The target is a beta-hydroxyacyl-ACP dehydratase from Companilactobacillus, an enzyme of bacterial fatty acid synthesis. The binder is a 113-residue nanobody, numbered sequentially along its chain rather than by an antibody scheme. Every structure and every effect on binding described here comes from computation, not experiment.

Target sequence: MTTKPENLIPQRYPFEFIDKFVRVEAGVEASAIKLISINEWFFSQDNPNNLIVPRPFVIEMMAQTGVGAILSLHEGENLNVFFGGIRNAMFFKDIVPGDVLNITVKMKKIKGKVGLGSGIVLRNEVVICKADLIFIIEG

Starting nanobody: DVQLVESGGGLVQPGGSLRLSCAASESVSNVLYEAWYRQGPGEQRELVAVILDDGRTGYADSVKGRFTISRDNAKNMVYLLMSNLRPEDTAVYYCNREGEDPWGQGTQVTVSS

Here is the predicted structure of the unmutated complex.
Amino acid sequence: MTTKPENLIPQRYPFEFIDKFVRVEAGVEASAIKLISINEWFFSQDNPNNLIVPRPFVIEMMAQTGVGAILSLHEGENLNVFFGGIRNAMFFKDIVPGDVLNITVKMKKIKGKVGLGSGIVLRNEVVICKADLIFIIEG
Amino acid sequence: DVQLVESGGGLVQPGGSLRLSCAASESVSNVLYEAWYRQGPGEQRELVAVILDDGRTGYADSVKGRFTISRDNAKNMVYLLMSNLRPEDTAVYYCNREGEDPWGQGTQVTVSS
Repeated sequence: MTTKPENLIPQRYPFEFIDKFVRVEAGVEASAIKLISINEWFFSQDNPNNLIVPRPFVIEMMAQTGVGAILSLHEGENLNVFFGGIRNAMFFKDIVPGDVLNITVKMKKIKGKVGLGSGIVLRNEVVICKADLIFIIEG
Repeated sequence: DVQLVESGGGLVQPGGSLRLSCAASESVSNVLYEAWYRQGPGEQRELVAVILDDGRTGYADSVKGRFTISRDNAKNMVYLLMSNLRPEDTAVYYCNREGEDPWGQGTQVTVSS
């Protein structure tokens, strides 16, 4: 059950921050993988010996995963889903080249145009990050 | 609202083991993960372990290999098996769903020789 991101979400390179969807339960939950390459465009050129993934891009990985879960419910429909923000974000470990991230987002509630989701990022069995995610749904 | 009750804490020697239990008043189908947190004196709560709705588990780096989170859905129970305990594991341990209210009163774990 792997799906290329371009089949589910509108973001394209270089703003496609996930490598593949591993599992998608339409409207409910999605899991995705991102492999962190030393050549990622968001690494600073000024400090090549201390490459750490900036936190906003980790949030974007979760956001794109959640957008995939929502859009899969309405395949073939003209539905727009936007990332509206985060709450209660916590980062526990830095992410470096060579890491393989497992990103999971589950929709808690959809009320009108607003979707609320929970996101968590694991590296193997190490918790990297968690956040609450807000999505704006327009159709 | 869900009520969460922690139990199983106590005084233990370094190297010892404890099993914490978290009883929930009801199951909730829209929860991605359940977790254990801990809080030492004067410190912020820190995440210790998570168990996702699909059974995958995650740990803080400091406890990986020593602690095991598990769940019994039929009983609405989440457990934390702590082994090879160290003095720095001393804290009040809380179970929680996704880091949100409500929080229980916690259970004290003290590791001392």

The site lies mostly on beta strands. The target's T104, S118, G119, I120 and L122 form an uncharged patch, bordered by the charges of R23, E29, K106, K108, K130 and D132. Nearby, its residues 124 to 127 run from a loop into a strand, and another loop supplies F92 and K93.

## Position 52 in CDR2

Would L52W likely compromise the nanobody's hold on the target? Yes, the predicted hold is far weaker than in the starting design. The binder's L52 rests against the target's I120 and L122, a natural match of aliphatic side chains. With tryptophan, no reliable bound arrangement emerges. Its broad, rigid ring may simply be too large for the space, and leucine stays.

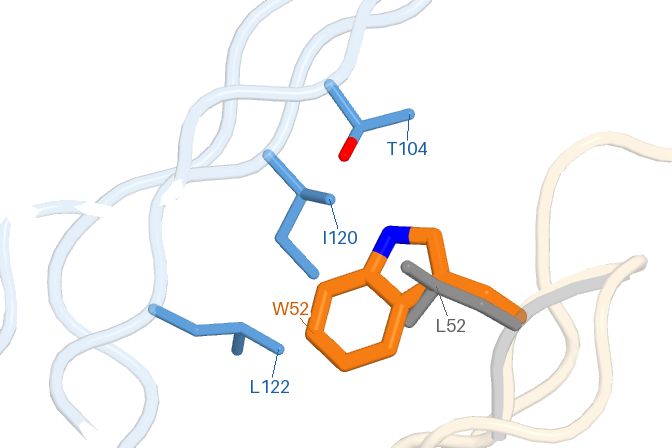
L52W laid onto the earlier design's pose near T104, I120 and L122, with the old side chain gray, the new one orange and target residues blue. Dashes in these pictures mark polar contacts in a single prediction; the text follows the consensus of the predictions, so the two can differ.

## Positions 53 and 59

Is D53P/Y59V a gain-of-affinity pair? No, it sharply reduces predicted affinity, and the binder's placement becomes uncertain. In the starting design, the binder's D53 makes a salt bridge with the target's K106, while its Y59 forms backbone-to-backbone hydrogen bonds with the target's E125 and V127.

Proline removes the charge and constrains the loop. Valine can still make backbone bonds, but gives up the aromatic ring. Either could be responsible, and neither is kept.

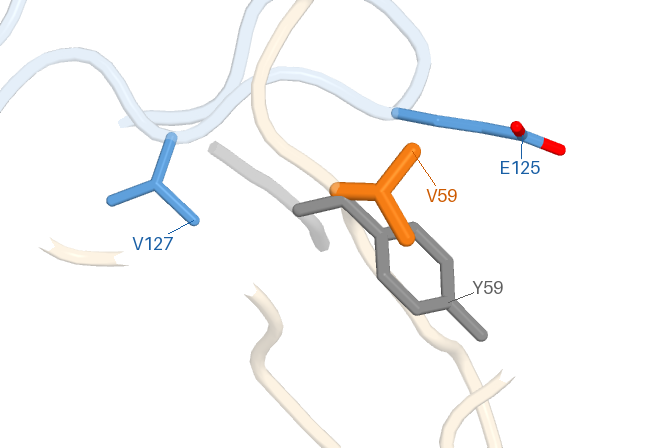
Y59V beside the target's E125 and V127.

## Position 98 in CDR3

Is binding diminished in the E98D variant? Yes, it is predicted to fall far below that of the starting design. The binder's E98 makes a salt bridge with the target's K108 and a hydrogen bond with its S118. Aspartate carries the same charge on a side chain one carbon shorter, yet yields no dependable complex. This suggests that the acid needs glutamate's reach, so E98 remains.

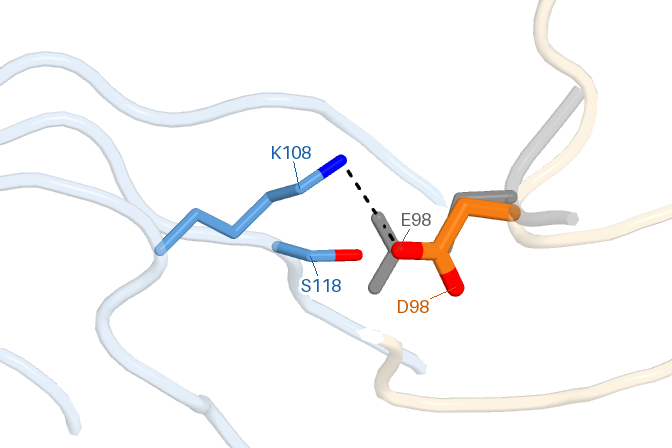
E98D with the target's K108 and S118.

## Glutamates in CDR2

Does D53E/Y59E improve binding? No, modelled binding is much worse than at the start, with no trustworthy pose. The binder's D53 sits near both the target's positive K106 and its negative E29, so lengthening it could upset that balance. At binder position 59, glutamate replaces a ring with a negative charge where the chain pairs with the target's E125, itself an acid. The two effects cannot be separated, and both substitutions are dropped.

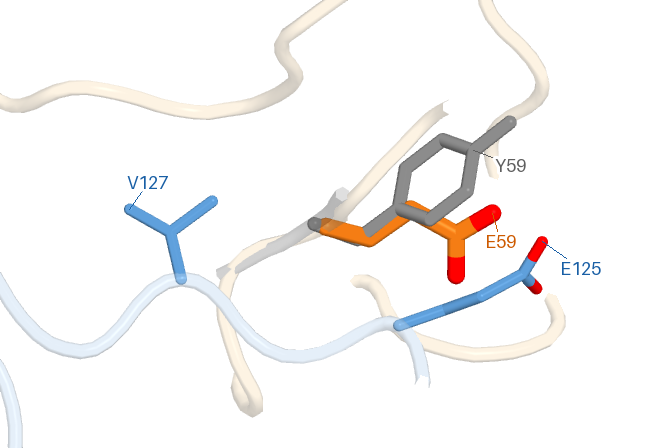
Y59E laid onto the earlier design's pose, next to the target's E125 and V127.

## Position 32 in CDR1

Is binding preserved, improved or reduced following L32F? It is predicted to improve over the starting design. Like the leucine before it, the binder's F32 lies against the target's T104, K106, S118, G119 and I120. Glycine has no side chain and serine only a small one, so this surface plausibly has room for a flat ring that covers it more fully.

The gain comes despite losses elsewhere: the binder's S29 and N30 give up hydrogen bonds to the target's K106 and K108, and its V50 loses touch with I120. The L32F variant becomes the best design so far.

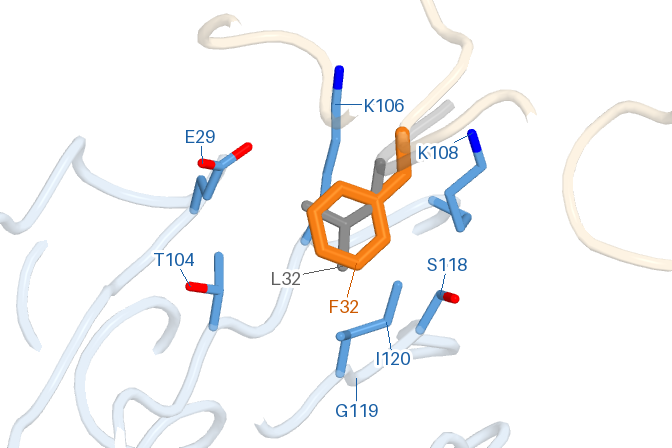
L32F among target residues including T104, K106, S118, G119 and I120.

## Positions 33 and 53

Would Y33F/D53N likely loosen the binder's grip? Yes, the computed grip is much weaker than in the L32F design, and the complex cannot be placed with confidence. The binder's Y33 leans on the target's I120, and phenylalanine keeps its ring but removes the hydroxyl. Asparagine keeps the shape of D53 but cannot make its salt bridge to the target's K106. Losing that charge is a plausible cause, though the hydroxyl may matter too. The pair is set aside.

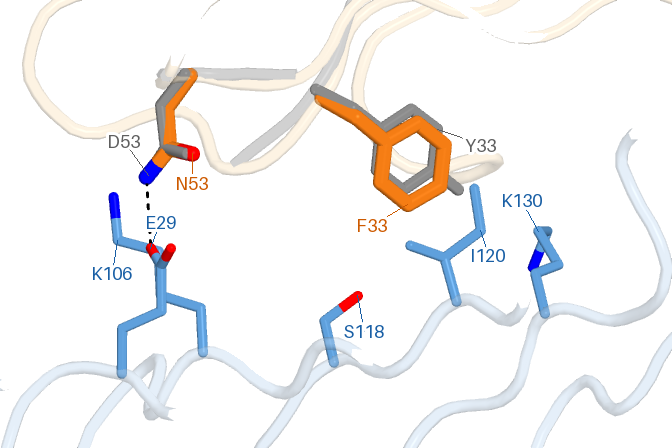
Y33F/D53N with the target's E29, K106, S118, I120 and K130.

## Positions 28 and 59

Does V28A/Y59F bring a gain in affinity? Yes, predicted affinity improves over the L32F design. Neither valine nor alanine at binder position 28 makes steady contact with the target. F59 keeps the backbone hydrogen bonds that tyrosine made with the target's E125 and V127, and the binder's V50 gains a contact with V127.

The tyrosine hydroxyl thus appears dispensable, but these small changes do not clearly explain the gain or show which substitution earns it. Both join L32F in the best design so far.

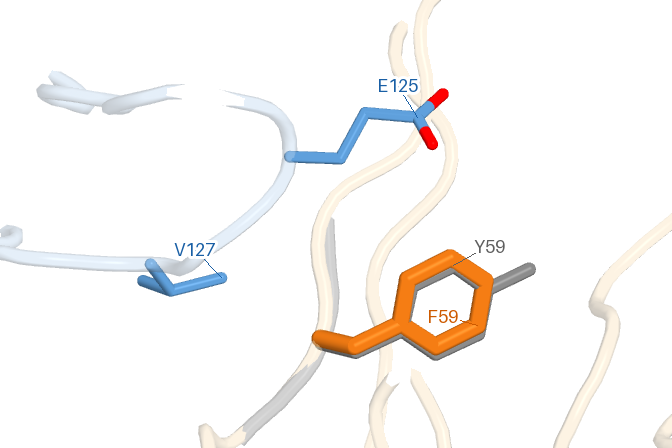
Y59F alongside the target's E125 and V127.

## Positions 32 and 54

Is binding diminished in the F32I/D54E variant? Yes, the prediction is far poorer than for the best design so far, and no clear binding mode survives. Isoleucine is hydrophobic, but it branches close to the backbone and may cover the target's surface around G119 less well than the binder's F32 does. The binder's D54 makes a salt bridge with the target's R23 while sitting near its E29, and a longer acid might worsen that repulsion. Either could do the damage, and neither is retained.

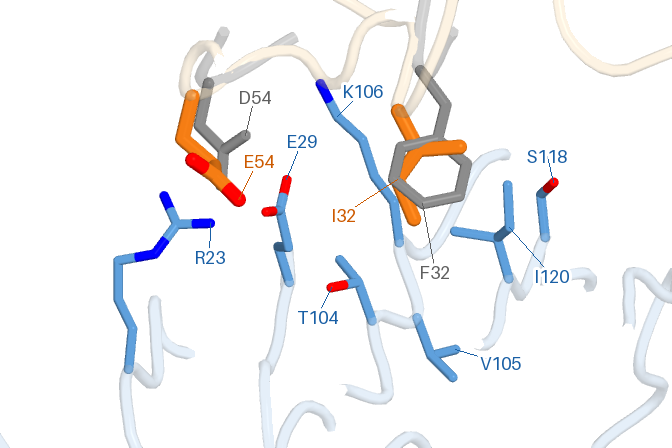
F32I/D54E with target residues including R23, E29, T104, K106 and I120.

## Positions 33 and 98

Does Y33F/E98Y improve binding? No, it is expected to bind much worse than the best design so far. The binder's Y33 touches the target's I120 and its E98 pairs with K108, whereas the variant has no credible docked structure. Tyrosine at 98 cannot make a salt bridge, which fits the earlier sensitivity of this position. Y33F again arrives with another substitution, so its own effect remains unknown. Both are discarded.

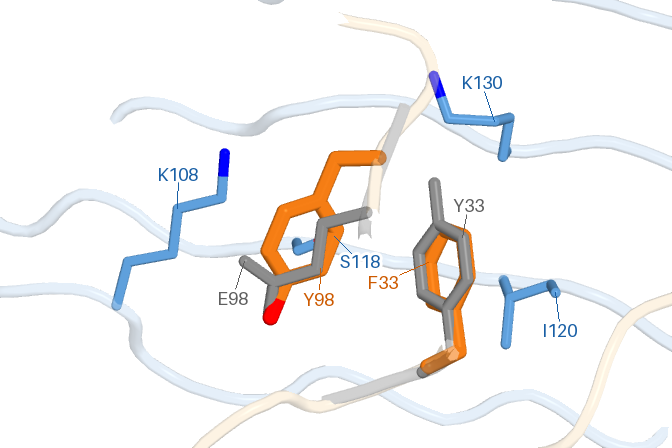
Y33F/E98Y near the target's K108, S118, I120 and K130.

## Positions 56 and 98

Is binding preserved, improved or reduced following R56I/E98V? It is greatly reduced in the prediction, compared with the best design so far, and the pose is left in doubt. The binder's R56 hydrogen-bonds to the target's S31 and T104, which an isoleucine side chain cannot do. Valine at binder position 98 removes the salt bridge to the target's K108. Since merely shortening E98 is so costly, E98V could account for the result, but R56I is not cleared. Neither goes forward.

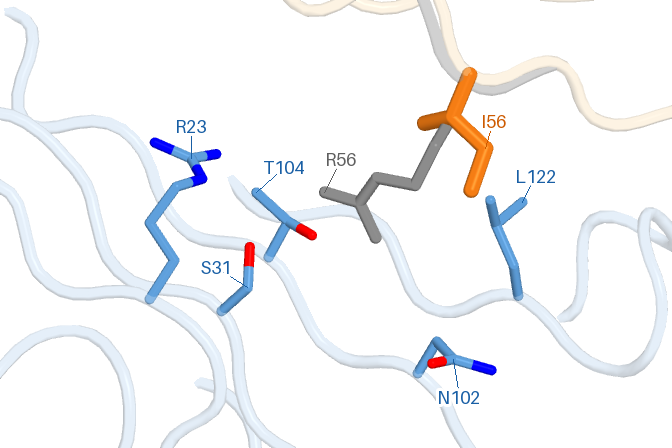
R56I laid onto the earlier design's pose, near the target's R23, S31, N102, T104 and L122.

## Positions 30 and 56

Would N30S/R56Y likely compromise the hold on the target? Yes, the modelled hold is far weaker than in the best design so far, and the nanobody adopts a different pose. The binder's N30 has a backbone hydrogen bond to the target's K108 in that best design, while S30 has no steady partner.

The binder's Y56 abandons the arginine's partners, S31 and T104. It instead hydrogen-bonds to the backbone of the target's G84 and lies against R87. These contacts belong to a less favorable arrangement, and the pair is not kept.

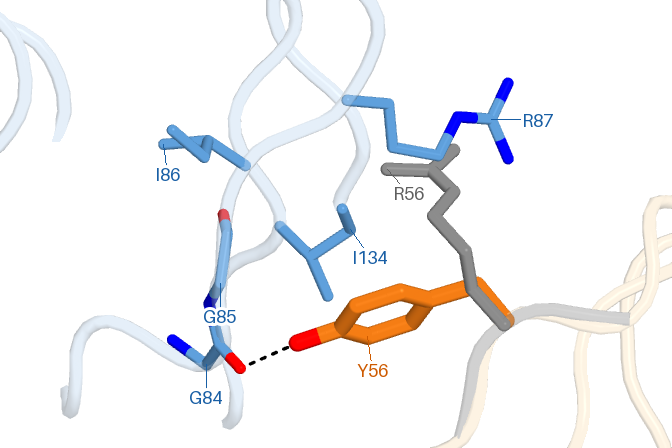
R56Y with the old binder laid onto the new pose, near the target's G84, G85, I86, R87 and I134.

## Positions 31 and 57

Is V31E/T57W a gain-of-affinity pair? No, predicted affinity is about the same as in the best design so far. The binder's V31 only grazes the target's K106 and K108, and E31 just brushes K106 without forming a salt bridge. The binder's W57 hydrogen-bonds to the target's E125, as threonine does, and also rests against it.

Elsewhere, the binder's E100 gains a salt bridge with the target's K108, while N30 loses its bond to K108 and K64 its contact with E125. The gains and losses may cancel, and the pair is not carried forward.

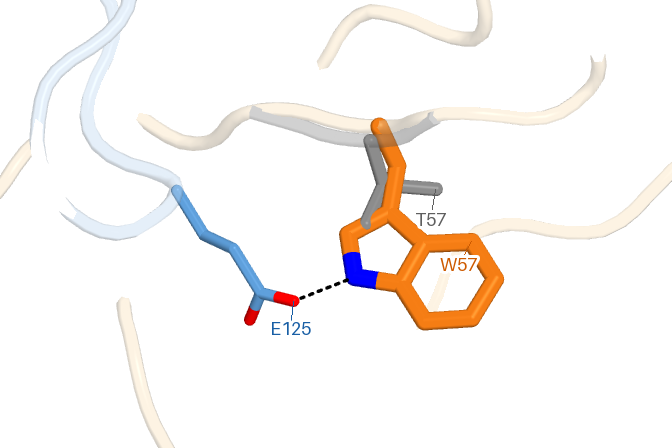
T57W next to the target's E125.

## Positions 54 and 56

Is binding diminished in the D54S/R56K variant? No, it is predicted to be enhanced over the best design so far. Serine at binder position 54 gives up the salt bridge with the target's R23 and hardly touches that residue, but it also removes a negative charge near E29.

The binder's K56 trades the arginine's hydrogen bonds to S31 and T104 for contact with the target's L122, and no longer sits close to the positive R23. The binder's K64 also loses its contact with E125. Relief of like-charge repulsion may outweigh the lost bonds, although neither substitution can be credited alone. Together they give the new best design so far.

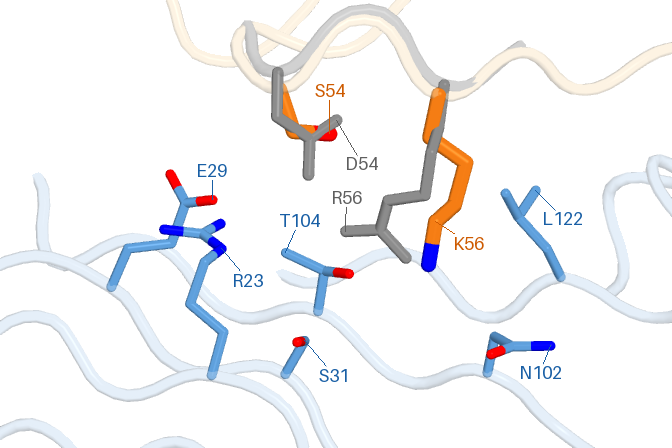
D54S/R56K with the target's R23, E29, S31, N102, T104 and L122.

## Tyrosine at position 32

Does F32Y improve binding? No, computed binding is much worse than in the D54S/R56K design, with no convincing complex. The only addition is a hydroxyl on the binder ring that lies against the target's T104, K106, S118, G119 and I120. A snug fit may leave no room for it, or bury it without a hydrogen-bond partner. Phenylalanine stays.

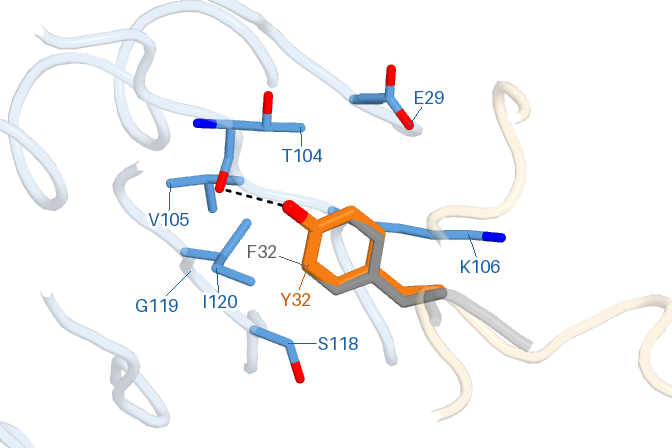
F32Y among target residues including T104, K106, S118, G119 and I120.

## Positions 32 and 56

Is binding preserved, improved or reduced following F32Q/K56W? It is predicted to drop steeply from the best design so far, and the binder has no well-defined position. Glutamine puts a flexible, polar group where the binder's F32 covers the target's patch around G119. Tryptophan puts a bulky ring where the binder's slender K56 meets the target's L122. The result fits a preference for a nonpolar residue at 32, but either substitution could contribute, and both are dropped.

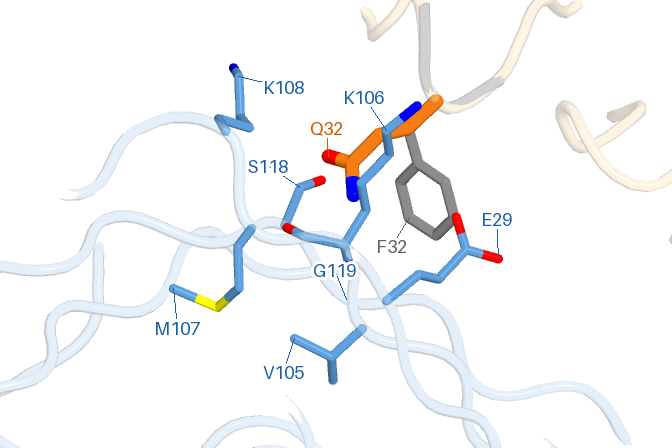
F32Q laid onto the earlier design's pose, near target residues including K106, K108, S118 and G119.

## What the target wants

The best design overall carries V28A/L32F/D54S/R56K/Y59F. Its modelled interface is confident, and it is predicted to bind far better than the starting nanobody.

Final nanobody: DVQLVESGGGLVQPGGSLRLSCAASESASNVFYEAWYRQGPGEQRELVAVILDSGKTGFADSVKGRFTISRDNAKNMVYLLMSNLRPEDTAVYYCNREGEDPWGQGTQVTVSS

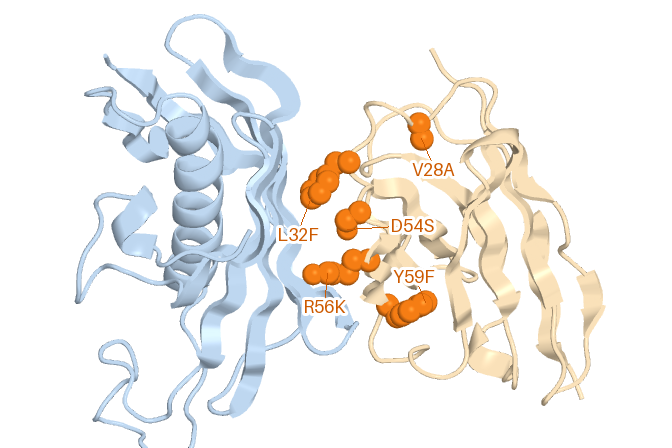
The final complex, with the target pale blue, the binder pale orange and the side chains that differ from the start as orange spheres.

The predictions favor a nonpolar center: phenylalanine at binder position 32, over the target's S118, G119 and I120, supported by the binder's Y33 on I120 and L52, now against T104. They disfavor a hydroxyl on that phenylalanine and tryptophan at 52.

Around this center, they favor acids paired with the target's lysines: the binder's D53 with K106, E98 and E100 with K108, and D61 with K93. Position 98 appears to need full-length glutamate. Every design that changes D53 also fares badly, though always with a second substitution. Near the target's R23 and E29, the favored combination is a neutral S54 with a slim, positive K56.

At the other side of the site, the predictions favor keeping the backbone pairing between binder position 59 and the target's E125 and V127. That pairing holds with phenylalanine or tyrosine, while the designs containing valine or glutamate there fare poorly. The binder's framework L47 adds hydrophobic contact with the target's F92 and V127, and binder positions 31 and 57 appear to leave some room for variation.